Minibinder variants against a bacterial adenylyl-sulfate kinase

Target, adenylyl-sulfate kinase: MANLIWITGLSGSGKTTIGYEVFKHIKESQKDTVFLDGDTFRDILGNDLGHKLEDRLENARRIHRMCKFLISQDINVICATMSLYSEIHDLNRKMIENYFEIFIECSMDELIRRDQKGLYSQAINGERNDVVGINLVFDKPSDCDLIIENNTKEYLNVKVQNILNLIGETNETR

Starting binder: EDPSSPLRALVAKAVRYIDEAFRYDDDPDDPEALVRAFKEKFDREFFEEDDENGGFDDDEYELLQELIEMLAAMLRNFAEQ

Computed backbone of the complex, before any changes:
């Protein structure tokens, strides 16, 4: 049975880095595995959408649909996405049996310090008004399977191993 | 689920074809040519039937096309590094 590993967090939280490392480990032993990056998905399959809440929610629904399709074809999916919406997380949980939800938690102070691509400074300075966590609200996951604190970039291997252990332990008890 | 399902076999083949492309292309001078070759191979293998949508229902066909675009984007991003 294929696994959906949904790794979510705000922009700059490190979700893509952690997700890709998880993907590399799983791909080594399970060749029918893909990595989906939410930014790439939006560029290719969500480029008709704006940046309002409704558009972001629709993009998240499209990601869910692709993940469900791949899982139905017995392809493991590691999905690194900012889609922080309880509606979508509930839908994943309802519709996908082997669903693992991981939240990469990074404090707002640290995200501002990192200021990936100038995103947070631009929002604070009023140059942008579409930044999730500053200008736009999000749903902090309350029912996720694991929270990974990523306020430091150190210990990547430990963080990745914690995710791999979650998936291995759950599969063994099922 | 039937592990010999034609749809499942096709999806798995597409996913593993990307792996082969990543491993053997050490000269990515023309990422768009690489992406085009991938799409042409996949189109020939998946959609060479007389039937509209290659015999898949509308939802399956749409998702399969979306998957191909995502895989092509992954290949392009790799080739541009």
């Amino acid at each position: 049975m294929a696994n959906l590993i949904w790794i979510t967090g705000l922009s700059g939280s490190g979700k893509t880095t952690i997700g890709y490392e998880v993907f590399k480990h799983i791909k080594e032993s399970q060749k029918d595995t893909v990595f989906l990056d939410g930014d790439t998905f939006r560029d290719i399959l969500g480029n008709d959408l704006g940046h309002k809440l409704e558009d972001r929610l629709e993009n998240a629904r499209r990601i869910h649909r692709m993940c469900k399709f791949l899982i139905s074809q017995d392809i493991n999916v590691i999905c690194a996405t900012m889609s922080l919406y309880s509606e979508i997380h509930d839908l994943n949980r309802k519709m996908i049996e082997n669903y693992f939800e991981i939240f990469i938690e990074c404090s707002m102070d640290e995200l501002i310090r990192r200021d990936q691509k100038g995103l947070y400074s631009q929002a604070i300075n009023g140059e942008r008004n579409d930044v999730v966590g500053i200008n736009l609200v999000f749903d902090k996951p309350s029912d996720c399977d694991l929270i990974i604190e990523n306020n430091t970039k150190e210990y990547l291997n430990v963080k990745v191993q914690n995710i791999l252990n979650l998936i291995g332990e759950t599969n063994e008890t099922r | 689920e039937d592990p010999s399902s034609p749809l499942r076999a096709l999806v798995a083949k597409a996913v593993r074809y990307i792996d082969e492309a990543f491993r053997y292309d050490d000269d990515p001078d023309d990422p768009e040519a690489l992406v085009r070759a991938f799409k042409e191979k996949f189109d020939r293998e998946f959609f060479e039937e007389d039937d509209e949508n290659g015999g898949f229902d509308d939802d399956e066909y749409e998702l399969l096309q979306e998957l191909i675009e995502m895989l092509a984007a992954m290949l392009r991003n790799f080739a541009e590094q």

All structures and binding effects described here were computed, and none was measured in the laboratory.

1. Carrying V11I/F78R, the binder was predicted to be much stronger than the starting design. Ile11, in helix 1, lay against target Phe69, Gln73 and Ile75 as valine had, and its extra carbon may have filled this largely hydrophobic site better. Arg78, in helix 3, made no lasting contact, like the phenylalanine before it. Binder Ser5 gained a hydrogen bond to target Gln73, Leu7 reached Phe69, and Arg8 paired with Asp32, while Val15 loosened from Val34 and Leu67 from Phe69. Neither substitution was tested alone, and the pair became the incumbent.

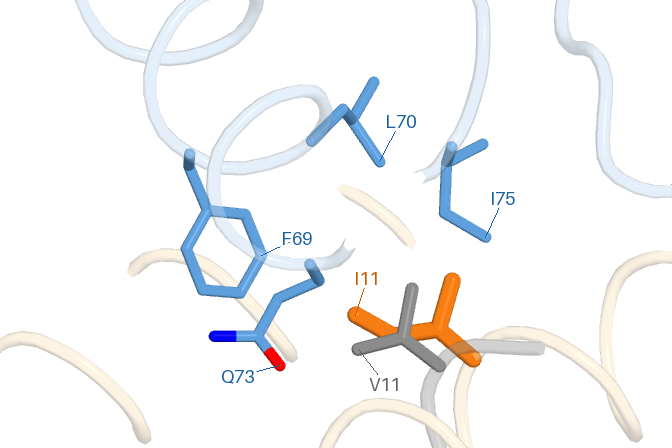
V11I beside target Phe69, Leu70, Gln73 and Ile75, with the old side chain gray, the new one orange and target residues blue. Dashes in these pictures mark polar contacts in a single prediction; the description keeps to bonds found in a majority of the models.

2. With R8H/R16D/L63Y/M74A, the predicted interaction suffered badly. No reliable pose emerged, leaving only the old contacts to reason from. Binder Arg8 had formed salt bridges with target Asp32 and Asp74, and Arg16 with Asp32. A shorter, mostly neutral histidine and an aspartate plausibly suited that acidic patch poorly. In helix 3, Leu63 had rested on target Arg65, Met66 and Phe69, while Met74 only grazed Phe35.

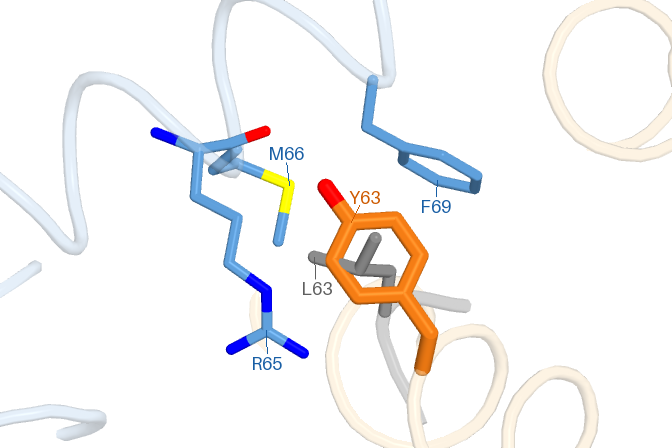
L63Y, overlaid on the earlier pose, with target Arg65, Met66 and Phe69.

3. Compared with the incumbent, V15Q/E66D showed a large loss of predicted affinity and could not be placed with confidence. Binder Val15, in helix 1, had only brushed target Lys27, Lys31, Thr33 and Val34, and Glu66, in helix 3, had leaned on Leu45. Glutamine may have fitted poorly in place of a compact hydrophobe, but these modest contacts did not explain so large a drop.

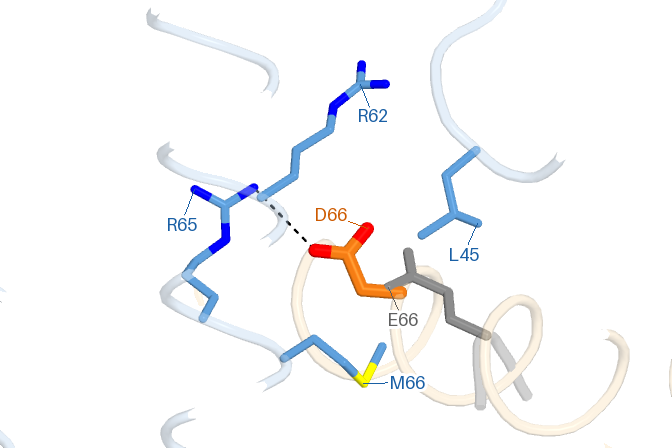
E66D near target Leu45, Arg62, Arg65 and Met66.

4. Our model estimated that R8K/I11P/D19L/E62L sharply diminished binding, and it left the pose uncertain. Proline at binder position 11 probably disturbed helix 1 where it met target Phe69, Gln73 and Ile75. Lys8 kept the charge but lacked arginine's branched hydrogen-bonding group. The leucines removed the acids through which binder Asp19 had paired with target Lys27, and Glu62 with Arg65.

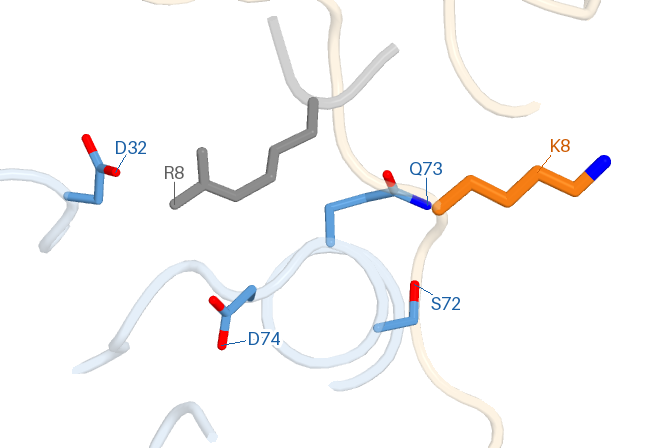
R8K, overlaid on the earlier pose, with target Asp32, Ser72, Gln73 and Asp74.

5. When E1Q/L7A/D19E/E66D was applied, predicted binding fell steeply, with no dependable structure. The binder's terminal Glu1 had hardly engaged the target. Leu7 had lain against target Phe69 and Gln73, Asp19 had paired with Lys27, and Glu66 had touched Leu45. Both acid swaps kept their charge while changing its reach, and the old contacts singled out no cause.

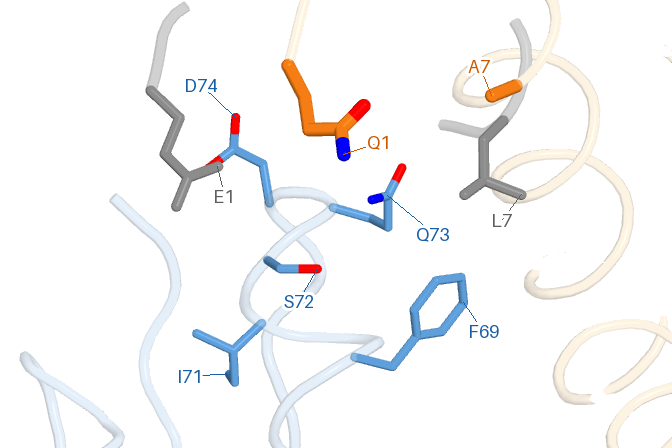
L7A and E1Q with target Phe69, Ile71, Ser72, Gln73 and Asp74.

6. V15Q/L63Y/E66D was flagged as far lower in predicted affinity, again without a settled pose. It added to variant 3 a bulky, partly polar tyrosine where binder Leu63 had met target Arg65, Met66 and Phe69. Since the other two substitutions had already fared badly together, this said little about the tyrosine itself.

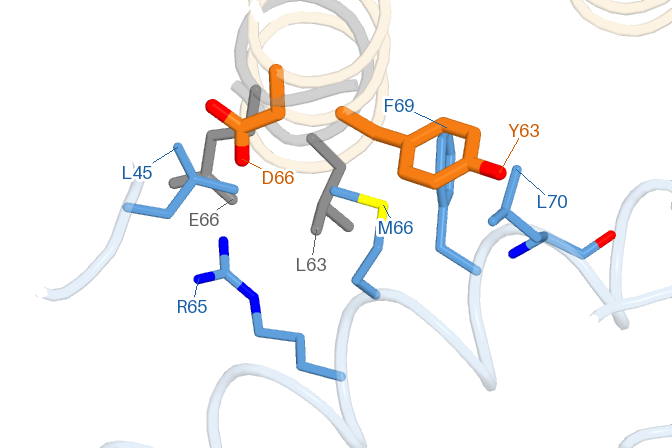
L63Y and E66D, overlaid on the earlier pose, with target Leu45, Arg65, Met66, Phe69 and Leu70.

7. Carrying E62L/L64Y/E66D, the binder was expected to be much weaker than the incumbent, and its position was unresolved. All three substitutions lay in helix 3. Leu62 could not keep glutamate's salt bridge to target Arg65, Tyr64 enlarged a residue that had just skimmed Phe69, and Asp66 shortened the one beside Leu45. The missing charge pair was one possible contributor.

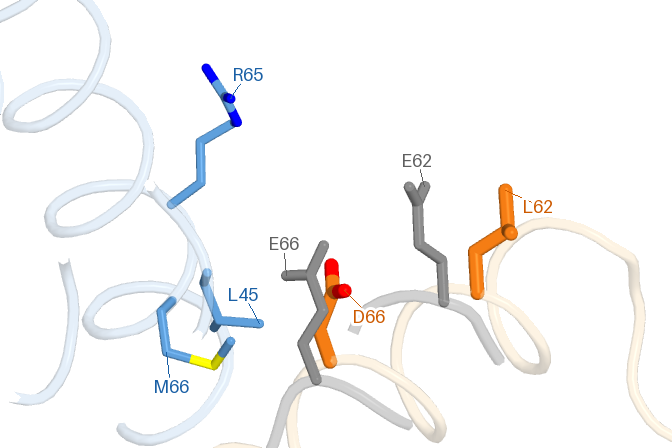
E66D and E62L with target Leu45, Arg65 and Met66.

8. For L7E/E60N/E66K/L67M, the modelled interaction suffered heavily, and no clear arrangement was found. Glu7 put a charge where leucine had met target Phe69 and Gln73, and flexible Met67 replaced a leucine seated against Met66 and Leu70. Binder Lys66 may have been repelled by nearby target Arg62 and Arg65. Binder Glu60 had been only marginal to Phe69.

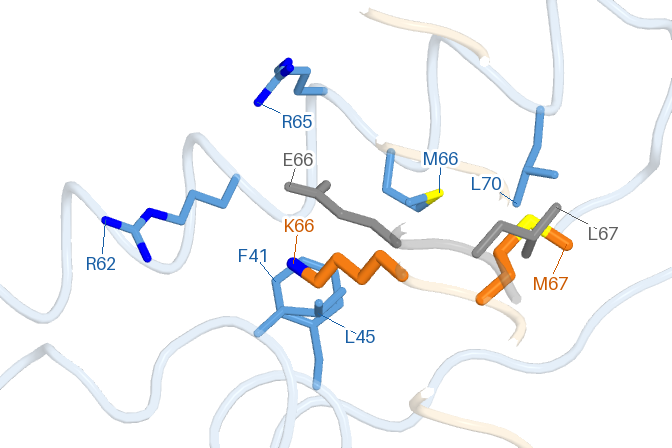
L67M and E66K, overlaid on the earlier pose, with target Phe41, Leu45, Arg62, Arg65, Met66 and Leu70.

9. Relative to the incumbent, E1Y/S5D/A12G/L64H lost a great deal of computed affinity and gave no trustworthy pose. Only binder Ser5, in the N-terminal loop, had made a definite contact, its hydrogen bond to target Gln73. Aspartate there could have disrupted that bond and added negative charge near target Asp74. Gly12 may also have destabilized helix 1. Glu1 and Leu64 had been peripheral.

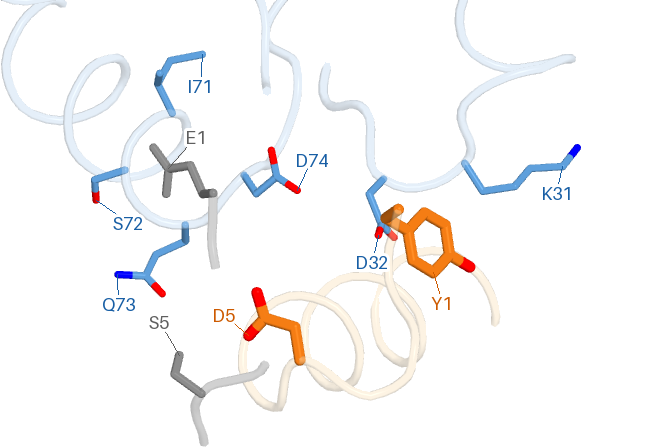
E1Y and S5D, overlaid on the earlier pose, with target Lys31, Asp32, Ile71, Ser72, Gln73 and Asp74.

10. The model estimated that R8P/E60K greatly weakened binding, leaving the complex ill defined. Proline could supply neither binder Arg8's salt bridges to target Asp32 and Asp74 nor its side-chain hydrogen bond to the Gln73 backbone. That seemed the likelier cause, as binder Glu60 had scarcely reached Phe69, though the charge reversal was not tested separately.

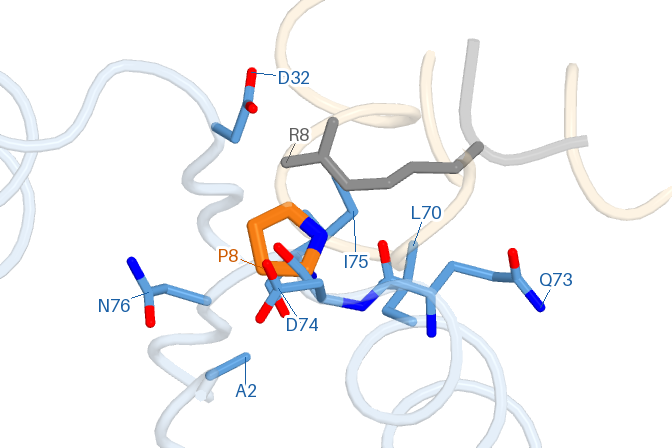
R8P, overlaid on the earlier pose, with target Ala2, Asp32, Leu70, Gln73, Asp74, Ile75 and Asn76.

11. With R16K/E62L applied, expected binding went far down, and the pose became unreliable. Binder Arg16 had paired with target Asp32, and Glu62 with Arg65. Lysine might have preserved the first salt bridge, but leucine could not preserve the second. Every variant containing E62L had fared badly, although always alongside other substitutions.

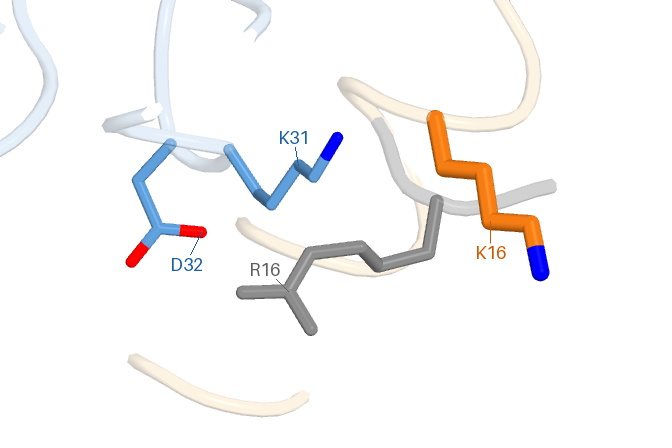
R16K with target Lys31 and Asp32.

12. R8D/E66Q/M74E/E80F registered a large predicted drop in affinity, with no convincing placement. Binder Asp8 presented an acid to target Asp32 and Asp74, probably turning attraction into repulsion. In helix 3, Gln66 neutralized the residue beside target Leu45, Glu74 introduced a charge near Phe35, and Phe80 replaced a residue with no persistent contact.

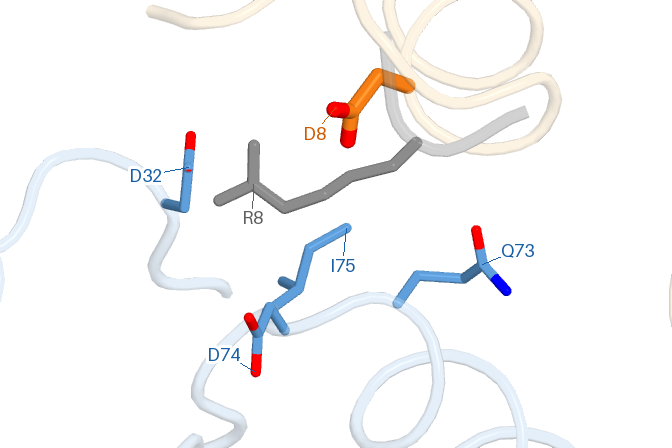
R8D with target Asp32, Gln73, Asp74 and Ile75.

13. Carrying R16Y/E60D/E62K/E80A, the binder was probably far weaker, and the prediction settled on no firm pose. Binder Tyr16 gave up the charge that had paired with target Asp32, while Lys62 set a positive charge opposite Arg65. Losing both salt bridges offered a reasonable explanation, since binder Glu60 and Glu80 had made little or no contact.

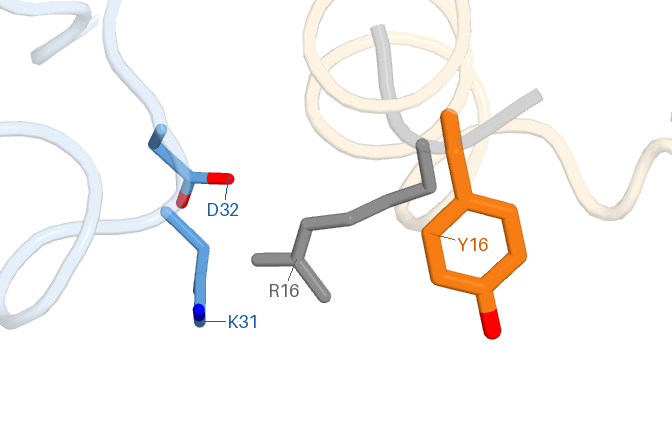
R16Y, overlaid on the earlier pose, with target Lys31 and Asp32.

14. With A12L/M74Q/N77E, the predicted interaction benefited. Binder Leu12 reached target Asp32 and Ile75, where alanine had merely grazed Asp32. Gln74 replaced methionine's faint contact with hydrogen bonds to the backbone of target Phe35 and Asp37, and also lay against Thr40. Its amide seemed well suited to this exposed strand. Binder Glu77, unlike the asparagine, touched and hydrogen-bonded to Thr40, despite coming close to the like charges of Asp37 and Asp43. Binder Arg8 traded its salt bridge with target Asp74 for a bond to that residue's backbone. All three substitutions entered the incumbent together.

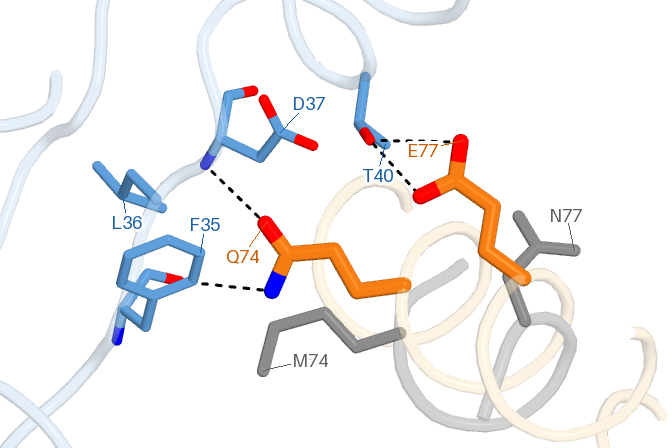
M74Q and N77E with target Phe35, Leu36, Asp37 and Thr40.

15. Compared with the new incumbent, L7A/D51R/E66D/M70V showed a gain in predicted affinity and was carried forward. Binder Val70, in helix 3, kept methionine's contacts with target Phe41 and Leu45 and exchanged Thr40 for Ile44, suggesting a good fit to this hydrophobic patch. Asp66 still touched target Leu45, Ala7 largely withdrew from Phe69 and Gln73, and Arg51, in helix 2, made no stable contact. Binder Leu64 settled against Phe69, while Glu77 lost its packing with Thr40. L7A and E66D had both appeared in much weaker variants, but were evidently tolerable in this setting.

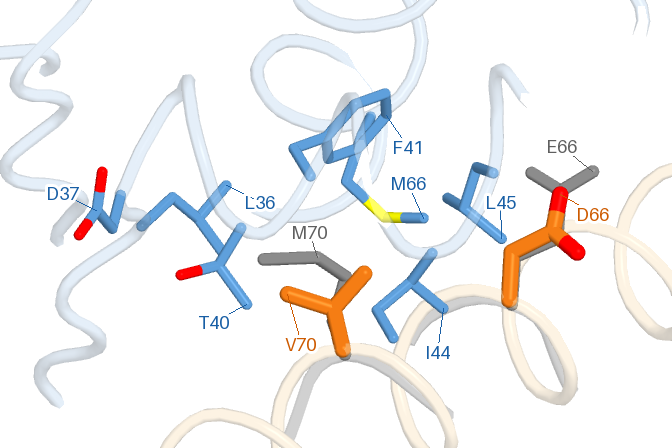
M70V and E66D with target Leu36, Asp37, Thr40, Phe41, Ile44, Leu45 and Met66.

16. Our model estimated that R8Y/L12E/L67I/R78A severely reduced binding, and it gave no credible pose. Binder Tyr8 could not reproduce arginine's salt bridge to target Asp32 and probably lost its bonds to the Gln73 and Asp74 backbone. Glu12 likely compounded this by placing an acid beside Asp32. Ile67 reshaped the side chain facing target Met66 and Leu70, whereas Arg78 had only brushed Tyr20.

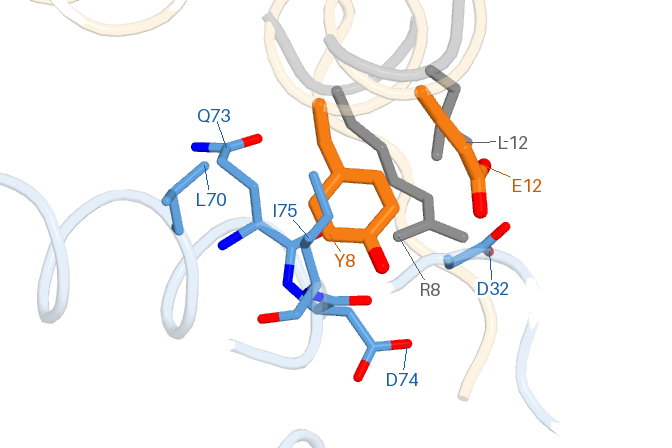
R8Y and L12E, overlaid on the earlier pose, with target Asp32, Leu70, Gln73, Asp74 and Ile75.

17. When E60L/L63F/Q74N was applied, predicted binding went down sharply, although the pose remained defined. Binder Leu60 still met target Phe69, and Phe63 added Leu70 to its contacts with Met66 and Phe69. The shorter Asn74 kept the bond to the target Phe35 backbone but exchanged the Asp37 bond for one to Thr40. Binder Leu64 left Phe69, while Val15 and Leu71 picked up target Val34 and Glu69 picked up Ile44. The lost backbone bond may have mattered, but these mixed changes did not fully explain the drop.

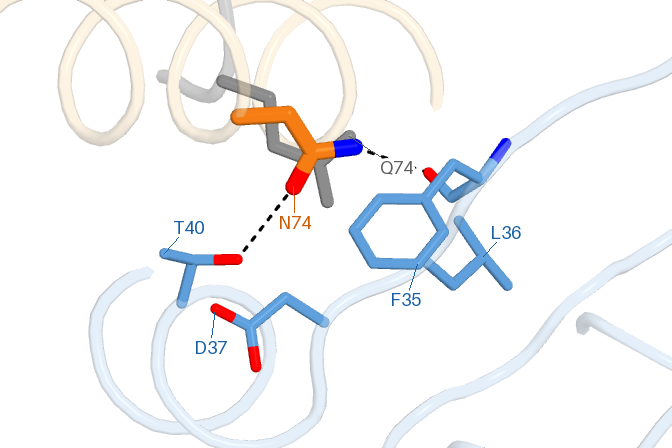
Q74N with target Phe35, Leu36, Asp37 and Thr40.

Variant 15 was the best overall, with a confidently modelled interface and much stronger predicted binding than the start. It carried L7A/V11I/A12L/D51R/E66D/M70V/M74Q/N77E/F78R.

Final binder: EDPSSPARALILKAVRYIDEAFRYDDDPDDPEALVRAFKEKFDREFFEEDRENGGFDDDEYELLQDLIEVLAAQLRERAEQ

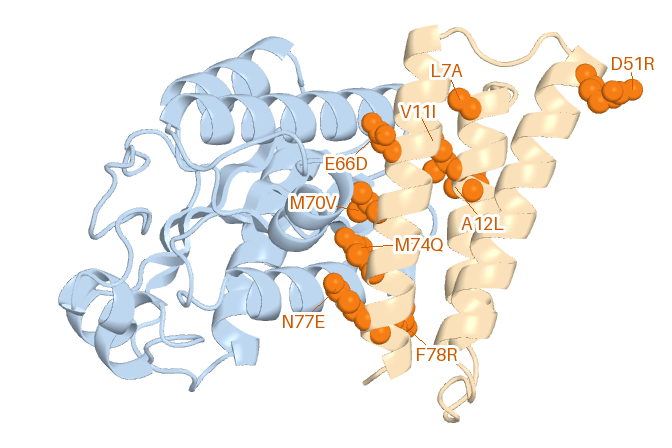
The whole final complex, with the target pale blue, the binder pale orange and side chains that differ from the start as orange spheres.

For this target, the predictions favored aliphatic side chains on binder helices 1 and 3. Ile11 met target Phe69, Leu70, Gln73 and Ile75, with Leu12 alongside against Asp32. Leucines at 63, 64 and 67 together covered target Met66, Phe69 and Leu70, while compact Val70 and Ala73 covered the patch formed by Phe41, Ile44 and Leu45.

Around that core they favored arginines at binder positions 8 and 16 for target Asp32, with Arg8 also bonding to the Gln73 and Asp74 backbone. Binder Ser5 bonded to target Gln73, Asp19 paired with Lys27, Gln74 had the reach for the Phe35 and Asp37 backbone, and Glu77 bonded to Thr40. Acids at 62 and 66 were retained, though the final design lacked a steady salt bridge from either to target Arg65.

The predictions argued against replacing binder Arg8, Arg16 or Glu62, adding acids near target Asp32, putting proline or glycine into helix 1, and using aromatics at binder position 63 or 64. Because every variant combined substitutions, these preferences remained inferences about individual positions.